# Designing an antibody Fv against a DUF1488 domain-containing protein

Target, a DUF1488 domain-containing protein: MALLDPARQKLITVLDFPNPSRSYDASRHCVCFWGYDNSREITFMVDDAMLRNLQPGVGSDERSVLGVFDEFREKVLEIAKKQYVGGPQNRYSIS

Starting design, an antibody Fv with heavy chain (H:) and light chain (L:), each numbered sequentially along the chain shown: VH: QVQLVQSGAEVKKPGSSVKVSCKASGGTISSYRISWVRQAPGQGLEWMGGILPFAGITNYAQKFQGRVTITADESTSTAYMELSSLRSEDTAVYYCARKGGWGGLGLAIWGQGTMVTVSS VL: DIQMTQSPSTLSASVGDRVTITCRASRDIDKWLAWYQQKPGKAPKLLIYLADKLQSGVPSRFSGSGSGTEFTLTISSLQPDDFATYYCQQYFTLPFYTFGGGTKVEIK

Predicted complex (target, then binder):
């Protein structure tokens, strides 16, 4: 029972995204955004390629990439929530 | 707070074209996809296509590919949908719609609809 | 590509009834489903997003459930304002959307 209980296998974490803040990192070719596990800041980096797959034909310039992120933010946030495992890791890559 | 205001009803002949406008009031159209959805009398909702105004990227439902052109003018906060080679089956109410801002994925903001009647 | 099938197409109910509407996707769409209410002559109104998230301002008698291919909209106690047509809509395949055929809820 306990071993097969999903709630017991993974601690229920409240990863919160309290604001729409994000920034483009040109050197890493990704969009950075932040979630919060209580007061602990978790950095997420979604790469340009993943965003371009969501909207084929979009350019690689900062405005275009941030625009796709903003349009698909909730889908990216759901992916981030699924990847988050808690514990000491505070940086996650989404590709 | 953001409202989408569409152009008025139109009566068209078969074979002609119609261009419906969708203007954002109380905000801009630049950040979010503007979708076009139609509804024939007594029928369901049918997604036609959409545009990401900031990038000028359009996507069309296969059924309308080649007949629909969606454009946007960021300076006037207005999107346009043009449907060509009109047939009587194109008689419908045409809506523009978008999501409600950050944190929402559903189409929370809709225009009032534009009735387009195609008759001989 | 993805087809959304709603059932029933028409439903007769009385005020106070528990109403259940189903929506089936032709393939797994995870939780990427929304529900809309539409009254004659009006634009659709978003009720539920992500299968089970209540849109702001929507009464708590509305709820959504399901994932994968089977989804349900429930009205726990039907009110006079709830007689309308209801549509499901998938957005798993963004930027492409697909609506279900609709379910009309009528006075019995």
């Amino acid at each position: 029972m306990a071993l097969l209980d999903p709630a017991r296998q993974k601690l229920i974490t409240v990863l919160d995204f309290p604001n729409p803040s994000r920034s483009y990192d040109a050197s890493r070719h990704c969009v950075c955004f932040w979630g919060y596990d209580n007061s602990r800041e978790i950095t997420f980096m979604v790469d340009d390629a993943m965003l371009r797959n969501l909207q084929p034909g979009v350019g690689s310039d900062e405005r275009s990439v941030l625009g796709v992120f903003d349009e698909f933010r909730e889908k990216v946030l759901e992916i981030a929530k699924k990847q988050y495992v808690g514990g000491p890791q505070n940086r996650y890559s989404i590709s | 707070q953001v409202q989408l205001v569409q152009s008025g009803a139109e009566v068209k002949k078969p074979g002609s074209s119609v261009k419906v406008s969708c203007k954002a009031s109380g905000g801009t159209i630049s950040s979010y996809r503007i979708s076009w959805v139609r509804q024939a009398p007594g029928q369901g909702l049918e997604w036609m296509g959409g545009i990401l105004p900031f990038a000028g990227i359009t996507n069309y439902a296969q059924k309308f590919q080649g007949r629909v052109t969606i454009t946007a003018d960021e300076s006037t906060s207005t999107a346009y949908m043009e449907l060509s080679s009109l047939r009587s089956e194109d008689t419908a109410v045409y809506y523009c719609a978008r999501k409600g801002g950050w944190g929402g994925l559903g189409l929370a903001i809709w225009g009032q609809g534009t009735m387009v009647t195609v008759s001989s | 590509d993805i087809q959304m099938t709603q059932s029933p197409s028409t439903l007769s109910a009385s005020v106070g009834d528990r109403v259940t509407i189903t929506c089936r996707a032709s393939r797994d769409i995870d939780k990427w489903l929304a529900w809309y209410q539409q009254k004659p002559g009006k634009a659709p109104k978003l009720l539920i997003y992500l299968a089970d998230k209540l849109q702001s301002g929507v009464p708590s008698r509305f709820s959504g459930s399901g994932s994968g291919t089977e989804f349900t909209l429930t009205i726990s106690s039907l009110q006079p304002d709830d007689f309308a047509t209801y549509y499901c809509q998938q957005y798993f395949t963004l930027p492409f959307y697909t609506f279900g055929g609709g379910t009309k809820v009528e006075i019995k």

Both the structures and the binding effects below are computed, the effects by scoring interfaces that a model generated; nothing here has been measured.

1. The first design makes two swaps in the heavy chain, H:F54→Y in CDR-H2 and H:G104→D in CDR-H3. Predicted binding is reduced, and the starting design remains the running best. Before the swaps, H:F54 lies against target S64 and G67, while H:G104 only grazes target E74. The model doesn't settle on a reliable placement for either new side chain, so the new contacts are unknown. Tyrosine adds a polar hydroxyl to a phenylalanine-like ring, and aspartate brings a negative charge close to the negative E74; either could plausibly hurt, and this pair can't say which does.

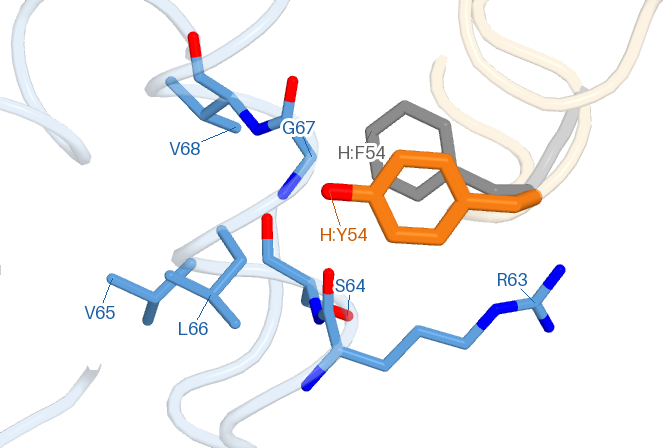
Close-up of H:F54→Y laid onto the earlier design's pose, with the old side chain gray, the new one orange and target residues R63 to V68 blue. Each close-up shows one of several predicted models, with close polar atoms joined by dashes; the description keeps to bonds found in a majority of the models.

2. Next come H:Y32→N in CDR-H1 and L:P95→L in CDR-L3. Together they are expected to reduce affinity by a large margin, so neither is carried forward. In the running best, H:Y32 lightly meets target D70 and E71, and L:P95 sits at the edge of target L54 and Q55. Neither replacement has a dependable modelled position. Asparagine is much smaller than tyrosine and has no aromatic ring, which may cost contact beside D70 and E71, but the share owed to each swap remains open.

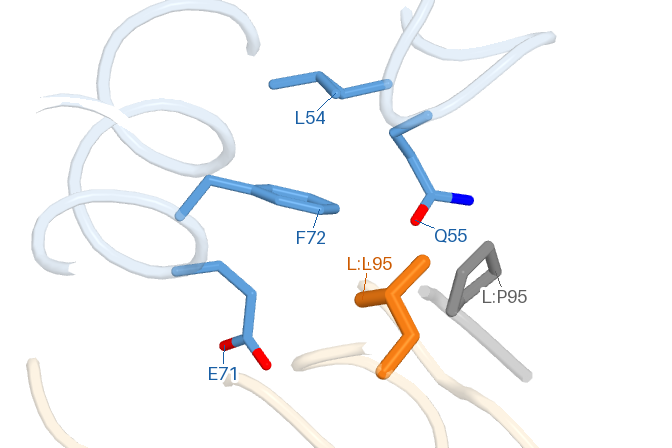
Close-up of L:P95→L beside target residues L54, Q55, E71 and F72.

3. This design makes the single swap H:F54→Y. The modelled interaction gets much weaker, and the running best stands. With no other change present, the loss belongs to this position. The phenylalanine's contacts with target S64 and G67 are known, but the tyrosine's are not, because its placement is uncertain. The two side chains differ only by a hydroxyl group, so the likeliest reading is that this spot tolerates added polarity poorly.

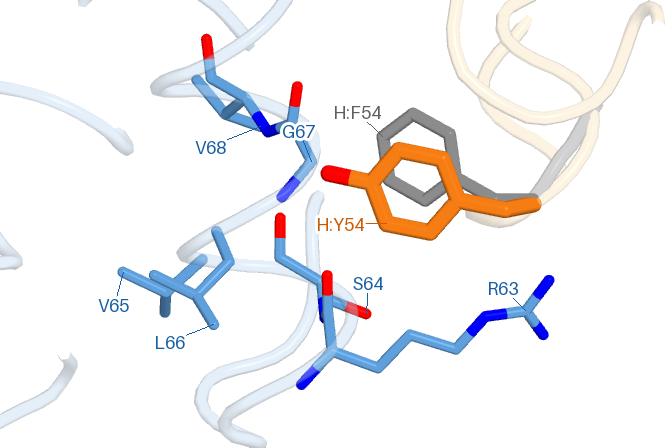
Close-up of H:F54→Y on its own, laid onto the earlier design's pose, with target residues R63 to V68.

4. Here H:R33→I in CDR-H1 is paired with H:F54→W in CDR-H2. Predicted binding is sharply reduced, and both swaps are dropped. H:R33 starts with a salt bridge to target E71, a hydrogen bond to target Q55, and a further hydrogen bond from its own backbone to E71. Isoleucine has no charge, so it can't keep the salt bridge, which probably accounts for part of the loss. Tryptophan keeps an aromatic side chain at position 54 but is bulkier than phenylalanine. The model is unsure of both new side chains, and the two effects can't be separated.

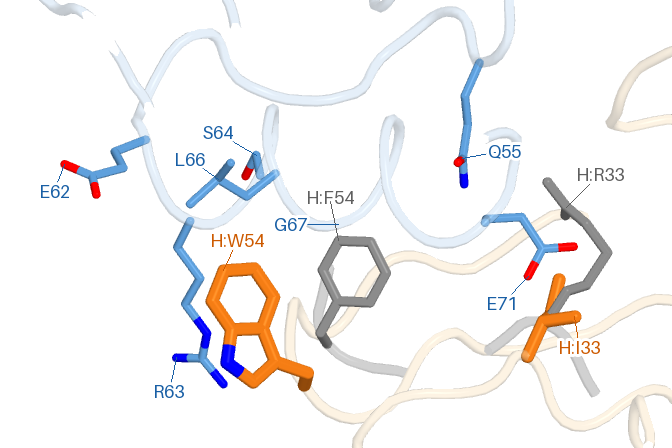
Close-up of H:F54→W and H:R33→I, with target residues Q55, E62, R63, S64, L66, G67 and E71.

5. The swap is H:L105→E, in CDR-H3. Affinity is expected to fall steeply, and the running best keeps its leucine. That leucine rests against target E74. Glutamate puts a negative charge where the target already has one, so repulsion is a reasonable inference, though the modelled position of the new side chain is too uncertain to show it directly.

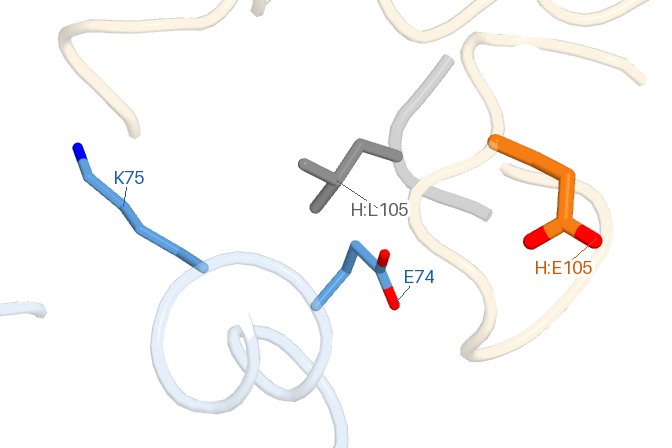
Close-up of H:L105→E near target residues E74 and K75.

6. Two swaps are made at once: H:I57→L in CDR-H2 and L:P95→A in CDR-L3. The predicted effect is a large drop in binding, and the running best is unchanged. H:I57 touches target Q55, G57 and V58; L:P95 has only slight contact with target L54 and Q55. Leucine is as large and as nonpolar as isoleucine but differently branched, while alanine is smaller than proline. No trustworthy placement is available for either, so the contacts don't explain the drop or divide it between the two positions.

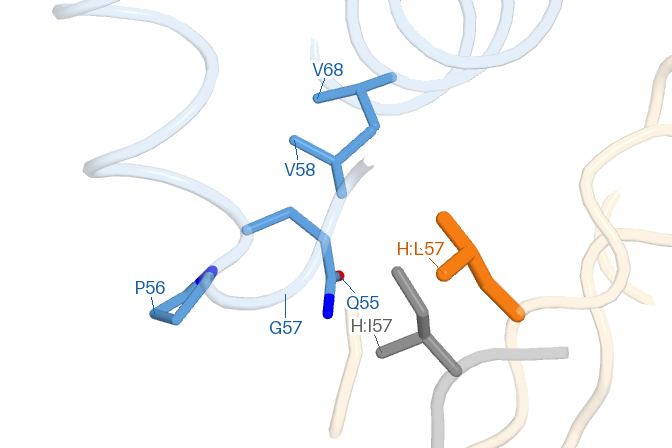
Close-up of H:I57→L, with target residues Q55, P56, G57, V58 and V68.

7. L:L94→K, in CDR-L3, is tested alone. Predicted binding is improved, and this design becomes the running best. The leucine touches only target F72. The lysine keeps that contact and adds a salt bridge to target E71, along with a hydrogen bond to E71's backbone. The likely reason is charge: a positive side chain suits this acidic patch. Elsewhere, H:Y32 now rests against target D70, H:F54 reaches V68, and the backbone of L:Y91 hydrogen-bonds to K75, while H:W102 loses its contact with R73.

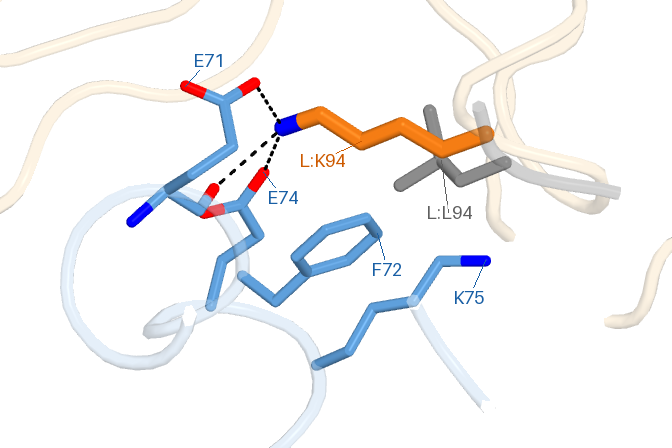
Close-up of L:L94→K among target residues E71, F72, E74 and K75.

8. Working from the lysine design, H:L52→N in CDR-H2 is combined with L:Y91→T in CDR-L3. The modelled interaction becomes far weaker, and neither swap is retained. H:L52 lies against target Q55 and E71, and L:Y91 offers a backbone hydrogen bond to target K75. Asparagine is more polar than leucine, and threonine is smaller than tyrosine and not aromatic. Since both new placements are unreliable and the swaps come together, the cause stays unresolved.

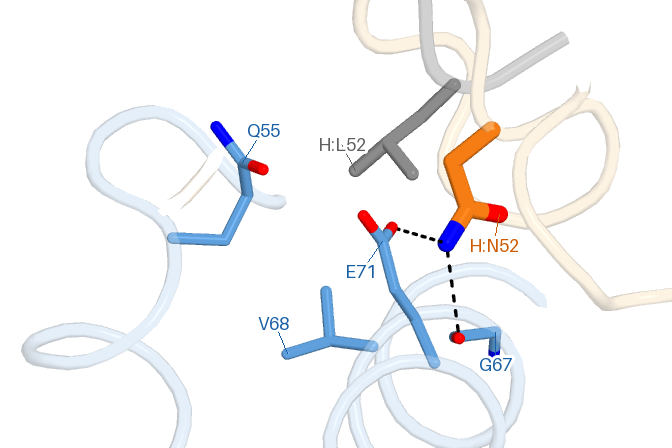
Close-up of H:L52→N, with target residues Q55, G67, V68 and E71.

9. This design carries H:Y32→L in CDR-H1 and H:L105→F in CDR-H3. Predicted binding is reduced, and the running best holds. Here the model does place the new side chains: leucine at 32 still touches target D70 and E71, and phenylalanine at 105 still touches E74. The one listed shift is at H:F54, which trades target V68 for V58. The contacts therefore offer little explanation. Losing the aromatic ring at 32 may matter, but the second swap prevents a firm assignment.

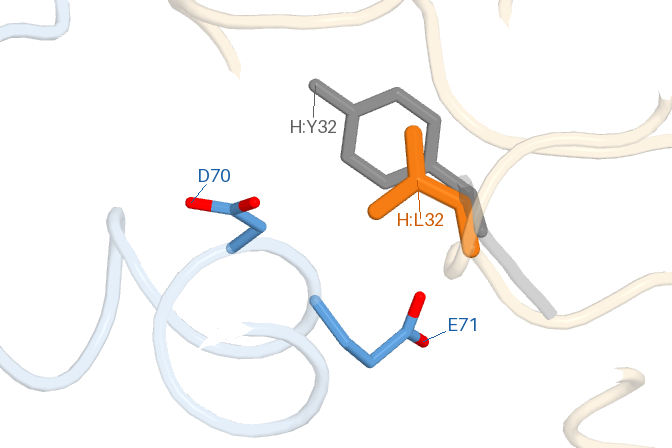
Close-up of H:Y32→L beside target residues D70 and E71.

10. The only swap is H:I57→V, in CDR-H2. It is expected to enhance affinity strongly, and it is carried forward in a new running best. The isoleucine touches target Q55, G57 and V58; the valine keeps only V58. Nearby, H:A55 gains contact with V58, while L:L50 lets go of target E78. The list of contacts gets no longer, so it doesn't account for so large a gain. Valine is slightly smaller and just as nonpolar, and it may simply fit better against V58.

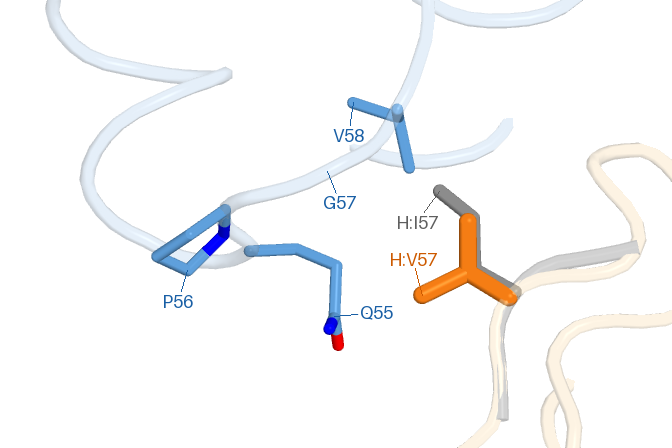
Close-up of H:I57→V, with target residues Q55, P56, G57 and V58.

11. H:S30→K in CDR-H1 and L:Y97→T in CDR-L3 are introduced together. Predicted binding is heavily reduced, and the running best is kept. The serine has only marginal contact with target R63, and the lysine that replaces it brings a second positive charge close to that arginine, an arrangement likely to be unfavorable. L:Y97 has a slight contact with target E71 that threonine doesn't hold. L:L50 regains E78, which evidently doesn't make up the difference. How much each swap costs is unknown.

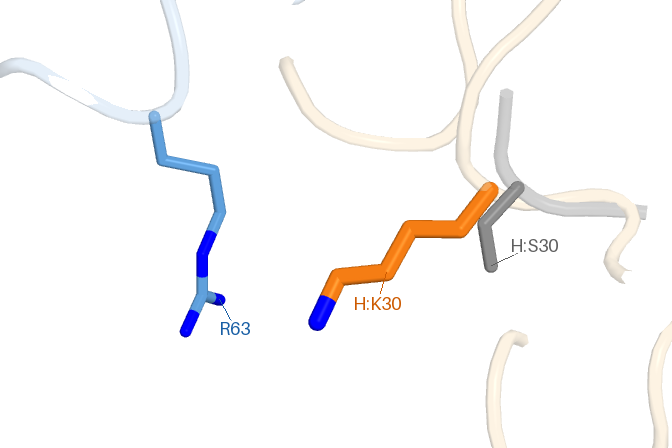
Close-up of H:S30→K near target residue R63.

12. L:P95→V, in CDR-L3, stands alone this time. The modelled interaction weakens greatly, so proline stays. Valine itself still brushes target L54 and Q55, and the more telling change is next door. The predicted pose shifts, and L:K94 loses its salt bridge and its other contacts with target E71. Losing that charge pairing is the probable reason for the drop. It is also the first direct evidence that position 95 matters, since its earlier swaps came with others.

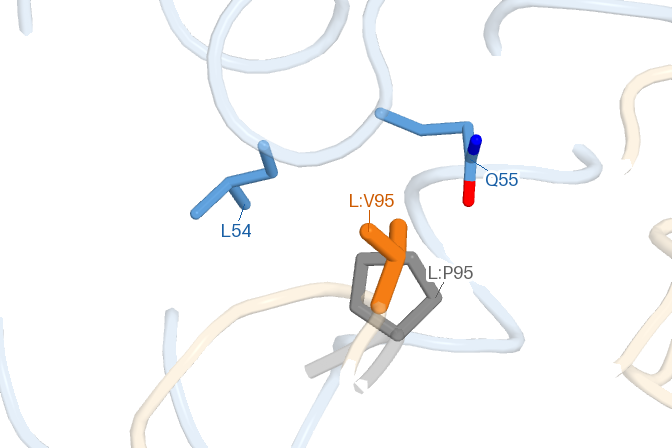
Close-up of L:P95→V beside target residues L54 and Q55.

13. The swap H:F54→G removes the side chain at this CDR-H2 position. Affinity is expected to drop sharply, and the running best is unaltered. Phenylalanine covers target S64, G67 and V68; glycine has only faint contact with R63 and S64. Neighbors partly fill in, with H:L52 reaching V68, H:A55 reaching S64 and H:V57 reaching Q55, but H:L52 lets go of Q55 and H:A55 of V58. The simplest inference is that the lost nonpolar bulk isn't replaced.

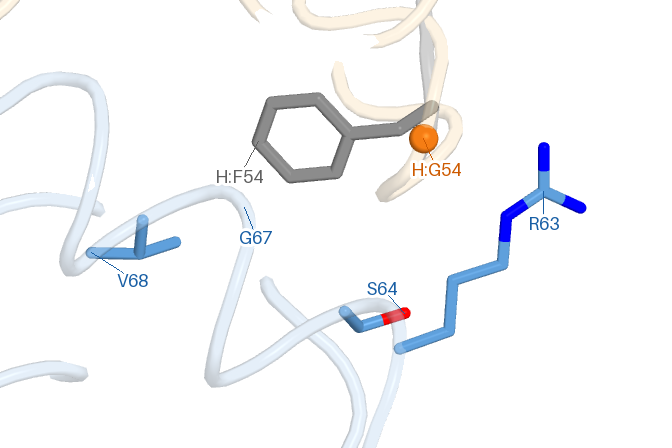
Close-up of H:F54→G, with target residues R63, S64, G67 and V68.

14. H:N59→Y, also in CDR-H2, is the single change. Predicted binding is reduced, and asparagine remains in the running best. H:N59 hydrogen-bonds to target Q55, whereas the tyrosine finds no lasting contact with the target. A backbone hydrogen bond from H:G103 to target E74 appears, but L:K94 loses its hydrogen bond to E71's backbone. The lost bond to Q55 is a likely contributor, as the much larger tyrosine doesn't take over asparagine's role.

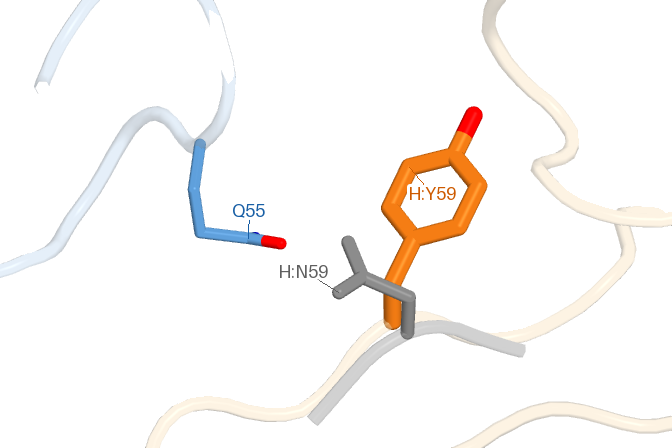
Close-up of H:N59→Y near target residue Q55.

15. This design tests H:Y32→V in CDR-H1 by itself. The predicted loss of binding is large, and the running best keeps tyrosine. The tyrosine rests against target D70 and E71; the valine has only a weak contact with E71. H:K99 picks up extra contact with E71, without rescuing the prediction. Valine is smaller and lacks the aromatic ring, which probably explains the poorer coverage.

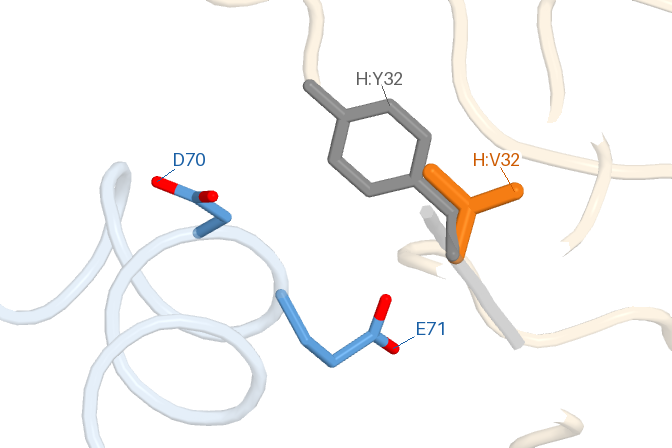
Close-up of H:Y32→V beside target residues D70 and E71.

16. H:S30→E in CDR-H1 is joined with L:W32→V in CDR-L1. Predicted binding is much reduced, and both swaps are left behind. Glutamate could in principle attract target R63, which the serine only skims, but the model gives it no settled position. L:W32 covers target E74, K75 and E78, and valine is far too small to span the same area. That loss is a plausible cause, though the pair doesn't isolate it.

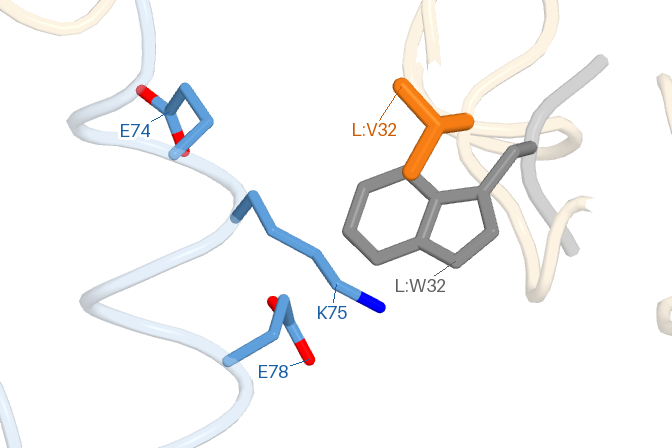
Close-up of L:W32→V, with target residues E74, K75 and E78.

17. Two CDR-H3 swaps, H:G103→N and H:A108→G, arrive together. Predicted binding is improved, and both are carried into the running best. Neither position holds a steady contact with the target before or after, so the contacts don't explain the gain. An indirect effect within the loop is possible but not shown, and the credit can't be divided between the two.

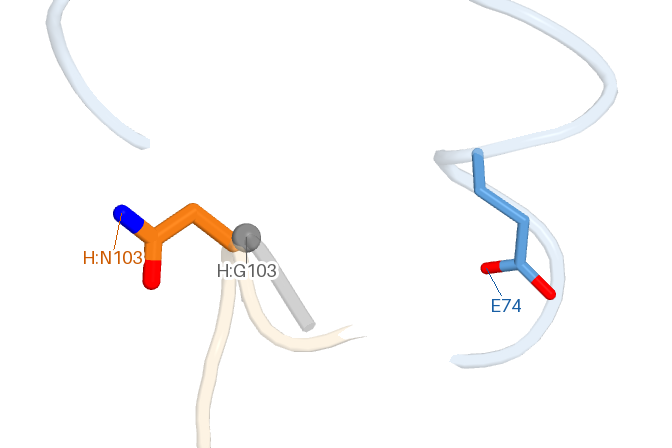
Close-up of H:G103→N near target residue E74.

The last design is the overall best, with predicted binding far stronger than the starting design's. It carries L:L94→K, H:I57→V, H:G103→N and H:A108→G.

Final design: VH: QVQLVQSGAEVKKPGSSVKVSCKASGGTISSYRISWVRQAPGQGLEWMGGILPFAGVTNYAQKFQGRVTITADESTSTAYMELSSLRSEDTAVYYCARKGGWNGLGLGIWGQGTMVTVSS VL: DIQMTQSPSTLSASVGDRVTITCRASRDIDKWLAWYQQKPGKAPKLLIYLADKLQSGVPSRFSGSGSGTEFTLTISSLQPDDFATYYCQQYFTKPFYTFGGGTKVEIK

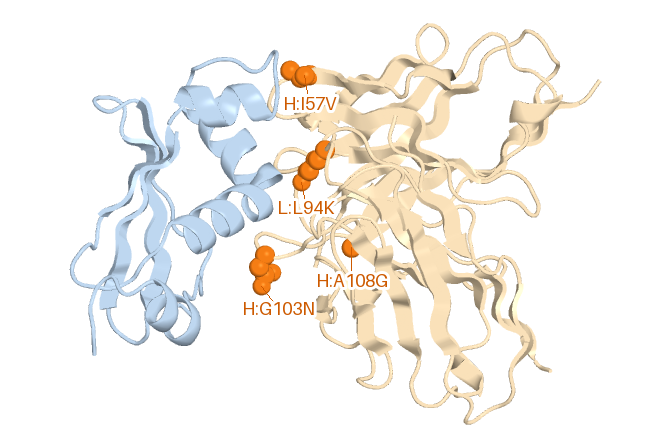
The whole final complex, with the target pale blue, the binder pale orange and the side chains that differ from the start shown as orange spheres.

The predictions favor a binder that matches this target's mix of acidic and nonpolar surface. Near target E71 and E74, position L:94 wants a positive side chain: lysine there forms modelled salt bridges with both in the final design. H:R33 also pairs with E71 and looks worth keeping, though its only replacement was tested alongside another swap. A negative charge at H:105, facing E74, is best avoided; leucine is the safer choice.

At H:54, beside S64, G67 and V68, phenylalanine is favored. Tyrosine and glycine each fail alone, and tryptophan fares badly in a pair. H:32 favors tyrosine against D70 and E71: valine alone is much worse, and leucine and asparagine do poorly in company. H:57 wants a compact nonpolar side chain against V58, with valine predicted to be better than isoleucine. H:59 favors asparagine for its hydrogen bond to Q55, and L:95 favors proline, whose loss can disturb the neighboring lysine.

Other lessons are looser. H:L52, L:Y91 and L:W32 are sensible to retain, but they were changed only in pairs. The same holds for H:S30, where neither charged replacement appears in a design that does well. The gain from H:103 and H:108 is best treated as a property of the pair until each swap is tested alone.